A phenylalanine stands out at this site, far along the chain from the other residues and brought by the fold alongside a mostly helical patch of leucines and methionines bordered by charges. It belongs to a 4-vinyl reductase (4VR) domain-containing protein from Candidatus Lokiarchaeota, our target for a 63-residue minibinder.

Target: MDRKLMEEMLTRMKLHLLKGEDIGNLKVGALFALGEQLSAIFYYVGHELGSKIEIENGPITEIGQIIAKFIEITQQYHLGEIIIDEQDNGHITFHLADCNSCKDLPVATPSDNSFCSFEAGVFAGIVERMSNKRCFAQELECRLQGRASHCQFMIVIPTD

Starting binder: QKTLKDASKKVMIAIILMILIRYLYKNGFITEEEAKELVKEAVKGLSDEEKKEAFDLFRRYFQ

Co-folded model of the target and the binder:
Amino acid sequence: MDRKLMEEMLTRMKLHLLKGEDIGNLKVGALFALGEQLSAIFYYVGHELGSKIEIENGPITEIGQIIAKFIEITQQYHLGEIIIDEQDNGHITFHLADCNSCKDLPVATPSDNSFCSFEAGVFAGIVERMSNKRCFAQELECRLQGRASHCQFMIVIPTD
Amino acid sequence: QKTLKDASKKVMIAIILMILIRYLYKNGFITEEEAKELVKEAVKGLSDEEKKEAFDLFRRYFQ
Repeated sequence: MDRKLMEEMLTRMKLHLLKGEDIGNLKVGALFALGEQLSAIFYYVGHELGSKIEIENGPITEIGQIIAKFIEITQQYHLGEIIIDEQDNGHITFHLADCNSCKDLPVATPSDNSFCSFEAGVFAGIVERMSNKRCFAQELECRLQGRASHCQFMIVIPTD
Repeated sequence: QKTLKDASKKVMIAIILMILIRYLYKNGFITEEEAKELVKEAVKGLSDEEKKEAFDLFRRYFQ
């Protein structure tokens, strides 16, 4: 990765922070600097944040309790309002009613398939923290691509 | 004692930036001096109390 691109990314991120408070402005600034590596880096950063969330008790095994706590934590950290689309013992599919990353950004903003990789990382980290299992998350649809009305995600929770 | 759930939006954004800066430093994308400069910019808009909160929380959870 070119040092000049890294400096430009950080400069643009600072400028976006001065103009607004939303994580979406931060990610737009980083997109111009990082390109193809943006998704992996923001997923890692989100996962670090999410995996450190405090839970009141030990690991939670019941999927309904995991989902209830997941929704509560997501609201506390201002990541958006979770609406569950589908669930079973190994998968949670949901969308954000108000995604803080993209709520104020125009549709068809140039982006890769994973503009909300930071959020995916946070969600995986949170569920991983609660379940004590190595979880993965993926953005299935992004509002900014112009094909869906909301950002939709899936979390994979390993069974045994 | 304050936890991550007690942090304001501005403090949380500063913490997120510090995690990113640490990742960049640890993986050799930036030098220690560049990381220090970037941390100063990441907390620039915070009050002294918010800066203390951000650094205390970062040290506790992400050191």

Nothing here is measured: the structures are predicted, and each outcome is read from how a model rates the interface.

That phenylalanine, F118, meets I16 on the binder's first helix, which runs across target M13, L17, I41, Y44, V45 and L49. The binder's second helix faces target R3, L10 and K14, and its third reaches E48, L49, K52 and E54. Edits are always to the binder, and each design is compared with the parent, meaning the best so far.

## Design 1: T3R, I19N, L24Y

With T3R, I19N and L24Y together, computed binding drops sharply. In the parent, binder T3 rests on target E54, I19 lies against V45, E48 and L49, and L24 grazes M6, M9 and L10. The variant cannot be placed reliably. A polar asparagine on that greasy surface and a bulkier residue at 24 are both plausible liabilities, but this design cannot separate them.

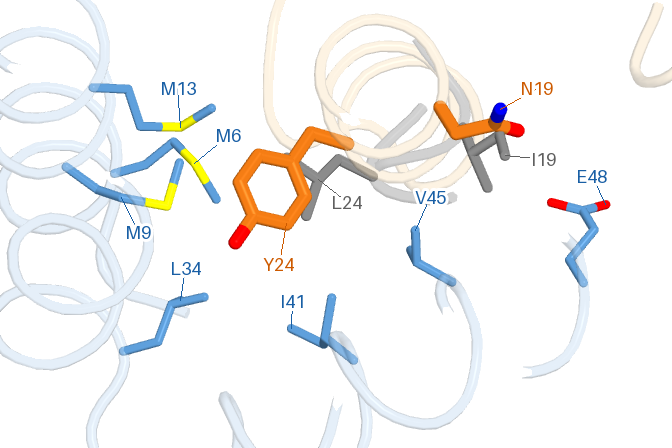
L24Y and I19N near target M6, M9, V45 and E48, with old side chains gray, new ones orange and target residues blue. Each close-up shows one of several predicted models, with close polar atoms joined by dashes; a bond that most other predictions lack is treated as absent in the text.

## Design 2: I13Q

I13Q leaves computed binding about level. The isoleucine only brushes target L17 and E21, and the glutamine only brushes D22, so little seems to be at stake. Among other small shifts, binder K9 loses its salt bridge to target D22. The starting design remains the parent.

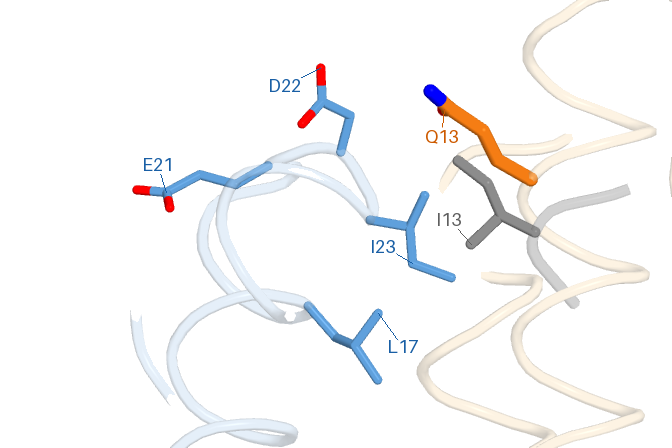
I13Q beside target L17, E21, D22 and I23.

## Design 3: E41K

The calculation strongly disfavors E41K. Binder E41, on the second helix, lies against target K14, and the lysine variant has no dependable pose. The likely reason is electrostatic: the edit replaces a complementary charge with one that repels K14.

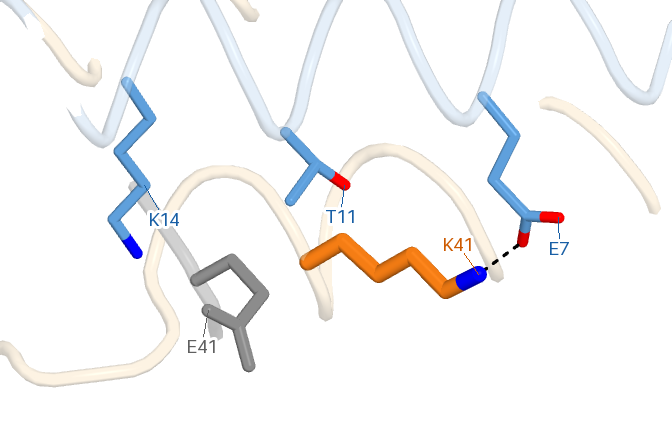
E41K with target E7, T11 and K14.

## Design 4: I16E

I16E is far inferior by the score. Binder I16 sits on target L49 and F118, and with glutamate there the model no longer settles on a complex. A carboxylate is costly to strip of water, and these hydrocarbon side chains presumably offer it nothing in return.

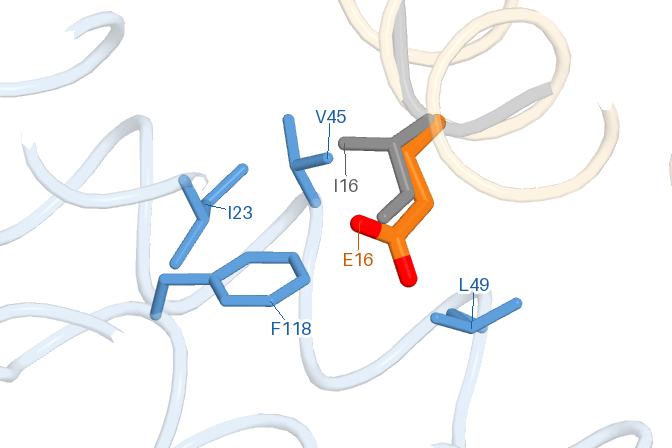
I16E, laid onto the earlier design's pose, with target I23, V45, L49 and F118.

## Design 5: L24Y

On its own, L24Y sends computed binding steeply down. The leucine makes only glancing contact with target M6, M9 and L10, yet tyrosine leaves the pose uncertain. Light contact evidently need not mean room for a ring. This edit alone could account for design 1, though that does not clear the other two.

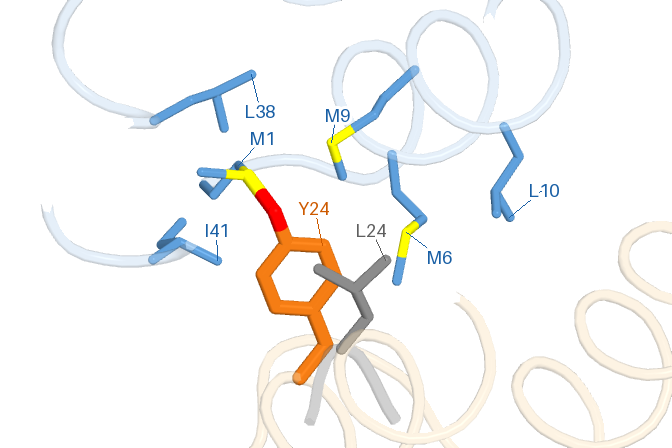
L24Y among target M6, M9, L10 and I41.

## Design 6: L20Y

L20Y is heavily disfavored by the calculation. Binder L20 nestles against target M13 and V45 in the middle of the nonpolar patch, and no convincing placement emerges for the variant. A rigid ring with a polar tip probably fits poorly in a space that suits leucine.

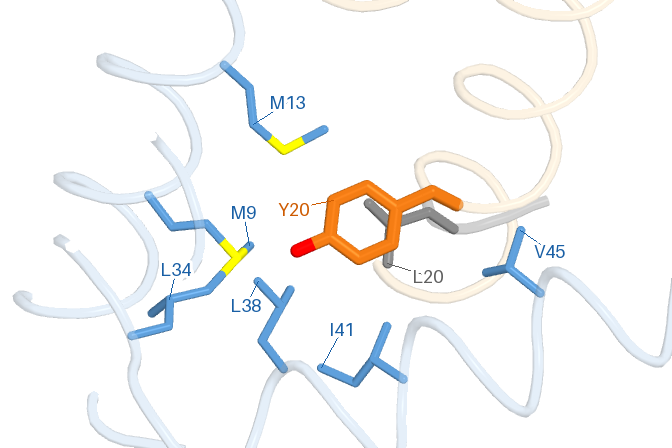
L20Y among target M9, M13, I41 and V45.

## Design 7: L38N

Computed binding goes up with L38N. The leucine leans on target L10, whereas the asparagine hydrogen-bonds to K14. Binder L20 also picks up target M9, while the K9 salt bridge to target D22 drops out. Position 38 lies where nonpolar surface meets charge, and a short amide may suit that border better. This design becomes the parent.

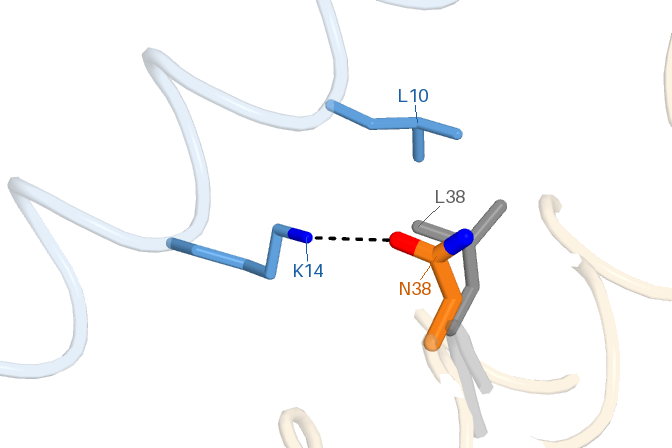
L38N with target L10 and K14.

## Design 8: L17M

L17M makes no real difference to the score. Binder L17 touches target M13; the methionine keeps that contact and also reaches the target's own L17, while binder K5 slips off target Q76. Either flexible or branched hydrophobic bulk seems acceptable here. The edit is not kept.

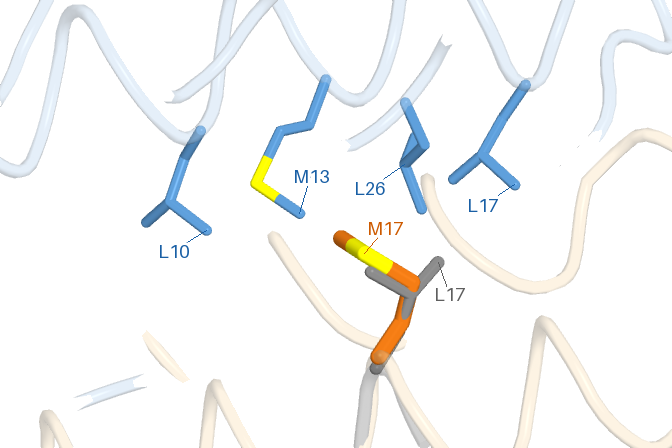
L17M near target L10, M13, L17 and L26.

## Design 9: I13Q, L17M, F29Y

The combination of I13Q, L17M and F29Y is superior by the score. Binder I13 touches target L17 and D22 in the parent, whereas Q13 lies against L17 and I23 and hydrogen-bonds to the backbone of E21. Binder M17 stays on target M13. Binder Y29 keeps the phenylalanine's contacts with target M1 and M6 and adds a backbone hydrogen bond to R3.

Salt bridges also form from binder K9 to target D22 and from binder E41 to target K14. Better polar pairing around the edges may explain the gain, but no single edit can claim it, and the first two were neutral alone in earlier parents. All three are carried forward.

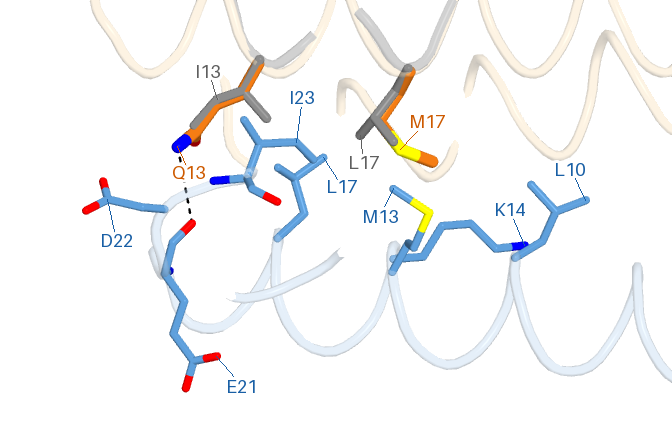
I13Q and L17M with target M13, L17, E21, D22 and I23.

## Design 10: L24Y

In the new parent, L24Y lowers computed binding by a wide margin. Binder L24 now sits firmly on target M6, M9 and L10. The tyrosine does get a pose this time, touching M6 and L10 and hydrogen-bonding to the M6 backbone, but it gives up M9. The extra bond apparently cannot pay for a poorer fit, so leucine stays.

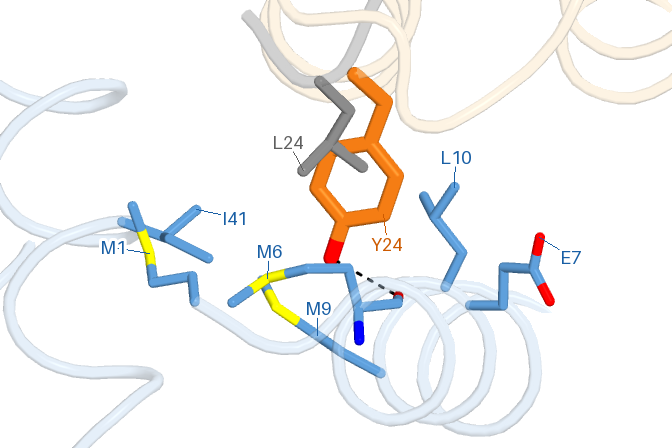
L24Y with target M6, E7, M9 and L10.

## Design 11: Y23I

The calculation is indifferent to Y23I. Binder Y23 covers target I41 and Y44, and the isoleucine shifts to Y44 and V45. Nonpolar contact seems to be enough here, with no need for a ring or hydroxyl. The parent keeps its tyrosine.

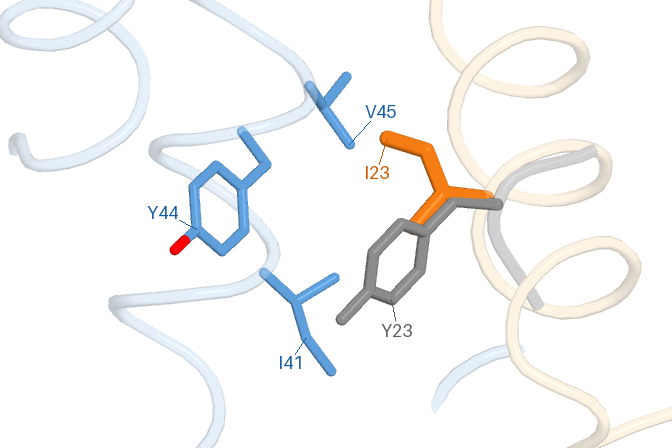
Y23I against target I41, Y44 and V45.

## Design 12: N38M

N38M is inferior by the score. Methionine spreads over target L10, M13 and K14 but gives up the asparagine's hydrogen bond to K14. Also lost are binder E41's salt bridge to K14 and binder Y29's backbone bond to target R3. Both leucine and methionine have now trailed asparagine, which suggests that polar pairing is worth more here than added packing.

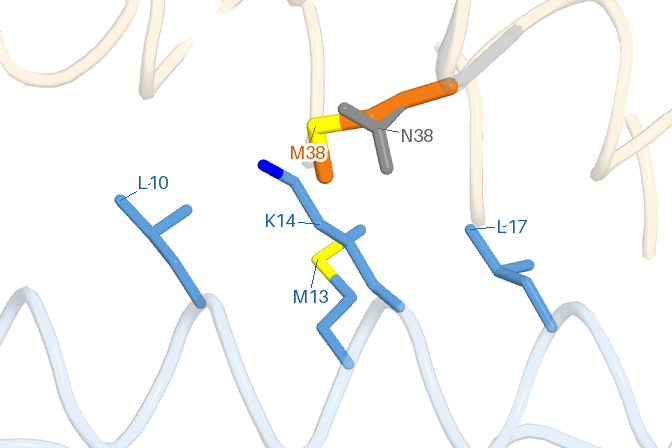
N38M with target L10, M13, K14 and L17, the old binder laid onto the new pose.

## Design 13: I19G

Computed binding falls a long way with I19G. Binder I19 spans target V45, E48 and L49, while glycine scarcely reaches V45. Binder M12 also loses target L49, and binder L24 loses M9; new contacts from binder L4 and M17 do not compensate. The edit probably leaves a cavity, and glycine may loosen the helix as well.

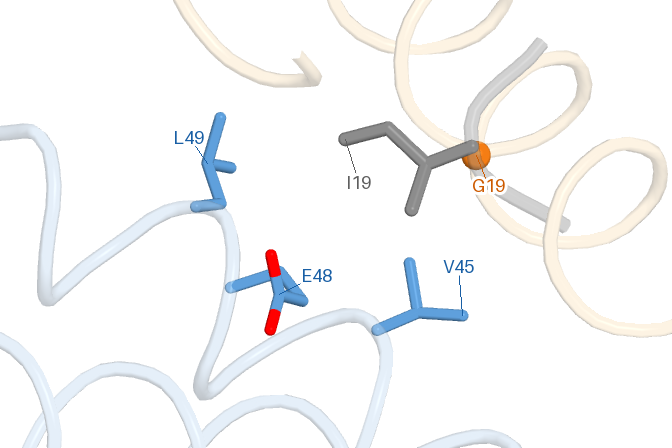
I19G facing target V45, E48 and L49.

## Design 14: Y29W, Y61L, F62V

Making Y29W, Y61L and F62V at once is strongly disfavored by the calculation. In the parent, binder Y29 covers target M1 and M6, Y61 lies on K52 and hydrogen-bonds to E54, and F62 meets E48, L49 and K52. The variant yields no trustworthy pose. Removing both rings from the third helix could uncover that end of the site, or tryptophan could crowd the other end.

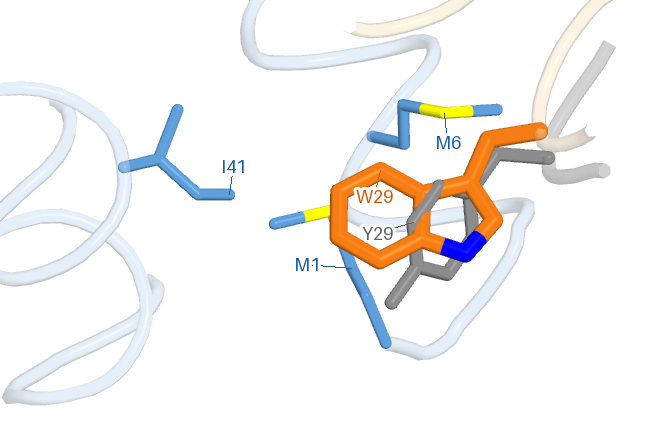
Y29W near target M1, M6 and I41.

## Design 15: I30M

With I30M, computed binding holds steady. Binder I30, in a loop, just skims target R3. Methionine reaches target M6, but binder Y29 lets go of that same residue, so this looks like one contact traded for another. The edit is not adopted.

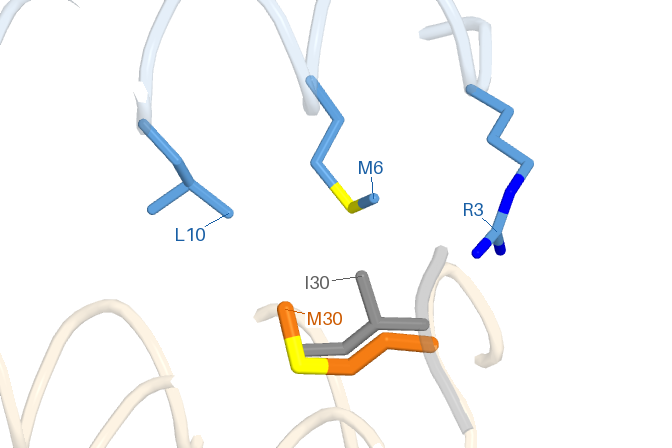
I30M near target R3, M6 and L10.

## Design 16: Y29F

Reverting with Y29F gives a design on a par with the parent by the score. Binder F29 keeps the contacts with target M1 and M6 and the backbone hydrogen bond to R3. The hydroxyl therefore looks dispensable and is unlikely to explain design 9's gain. Tyrosine stays in the parent.

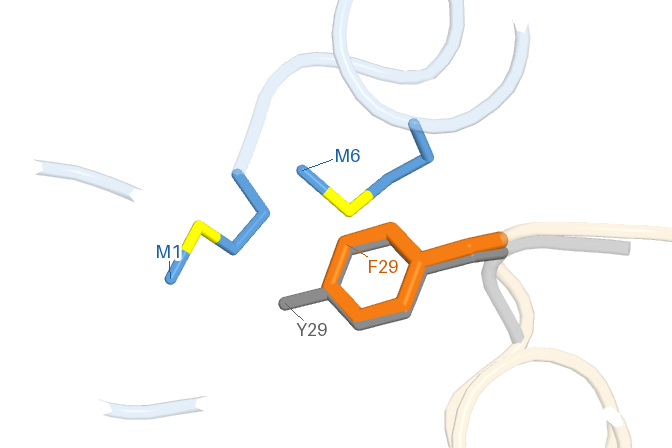
Y29F beside target M1 and M6.

## Design 17: K9E, R22Y, F62I

Together, K9E, R22Y and F62I cut computed binding drastically. Binder K9 and R22 form salt bridges with target D22 and E48 respectively, and F62 rests on E48, L49 and K52. The model cannot dock the variant with any certainty. The edits put acid next to acid, remove another charge pair and shrink a packing residue, and any of these could be responsible.

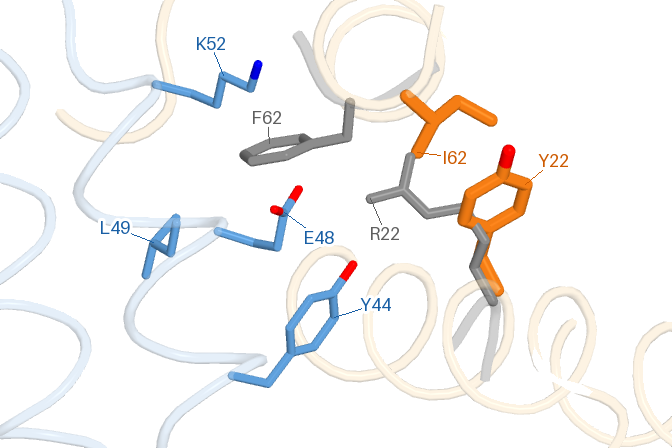
F62I and R22Y, laid onto the earlier design's pose, with target Y44, E48, L49 and K52.

## Design 18: E53D

The calculation favors E53D. Neither glutamate nor aspartate at this position in the binder's third helix makes lasting contact with the target, so the contacts do not explain the gain. This design becomes the parent.

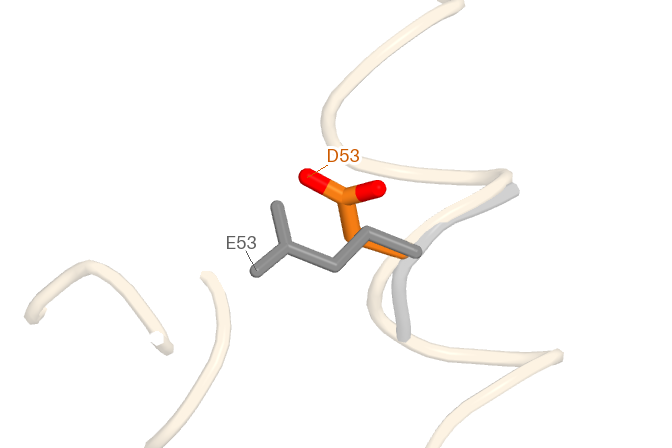
E53D, with no target residue close enough to draw.

## Design 19: N27E

N27E leaves the score essentially where it was. Binder position 27, on the first helix, has no consistent target partner before or after, which may be why the added charge is tolerated. The edit is not kept.

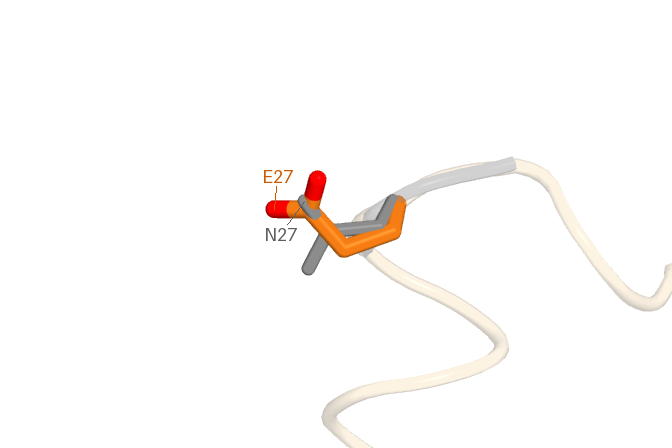
N27E, with no target residue near enough to show.

## The best design overall

Design 18 comes out best, carrying I13Q, L17M, F29Y, L38N and E53D. It is far superior to the start by the score, and its interface is confidently predicted.

Final binder: QKTLKDASKKVMQAIIMMILIRYLYKNGYITEEEAKENVKEAVKGLSDEEKKDAFDLFRRYFQ

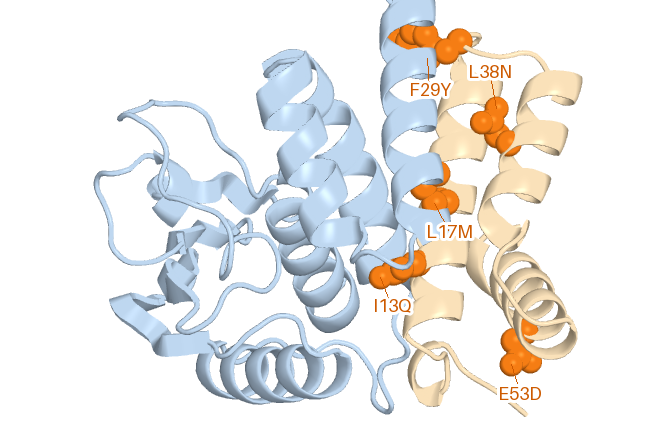
The final complex, with the target pale blue, the binder pale orange and side chains that differ from the start as orange spheres.

## What the predictions favor

The predictions favor a core of aliphatic side chains on the binder's first helix: I16 on target L49 and F118, I19 on V45 and L49, L20 on M13 and V45, and L24 on M6, M9 and L10. Avoid glutamate at 16, glycine at 19 and tyrosine at 20 or 24, each of which alone costs much of the computed binding. There is more latitude nearby, with leucine or methionine at binder position 17, tyrosine or isoleucine at 23, and phenylalanine or tyrosine at 29.

At target K14, the calculation prefers polar partners: a small amide at binder position 38 over a hydrophobic residue, and an acid at 41 over lysine. Aspartate at 53 is also favored, for no visible reason.

The final model also pairs binder K9, R22 and R60 with target D22, E48 and E54, pairs binder E34 with target R3, and sets the rings of binder Y61 and F62 against target K52. None of these is tested singly, but both designs that alter several of them are strongly disfavored, so the cautious choice is to keep the complementary charges and both rings.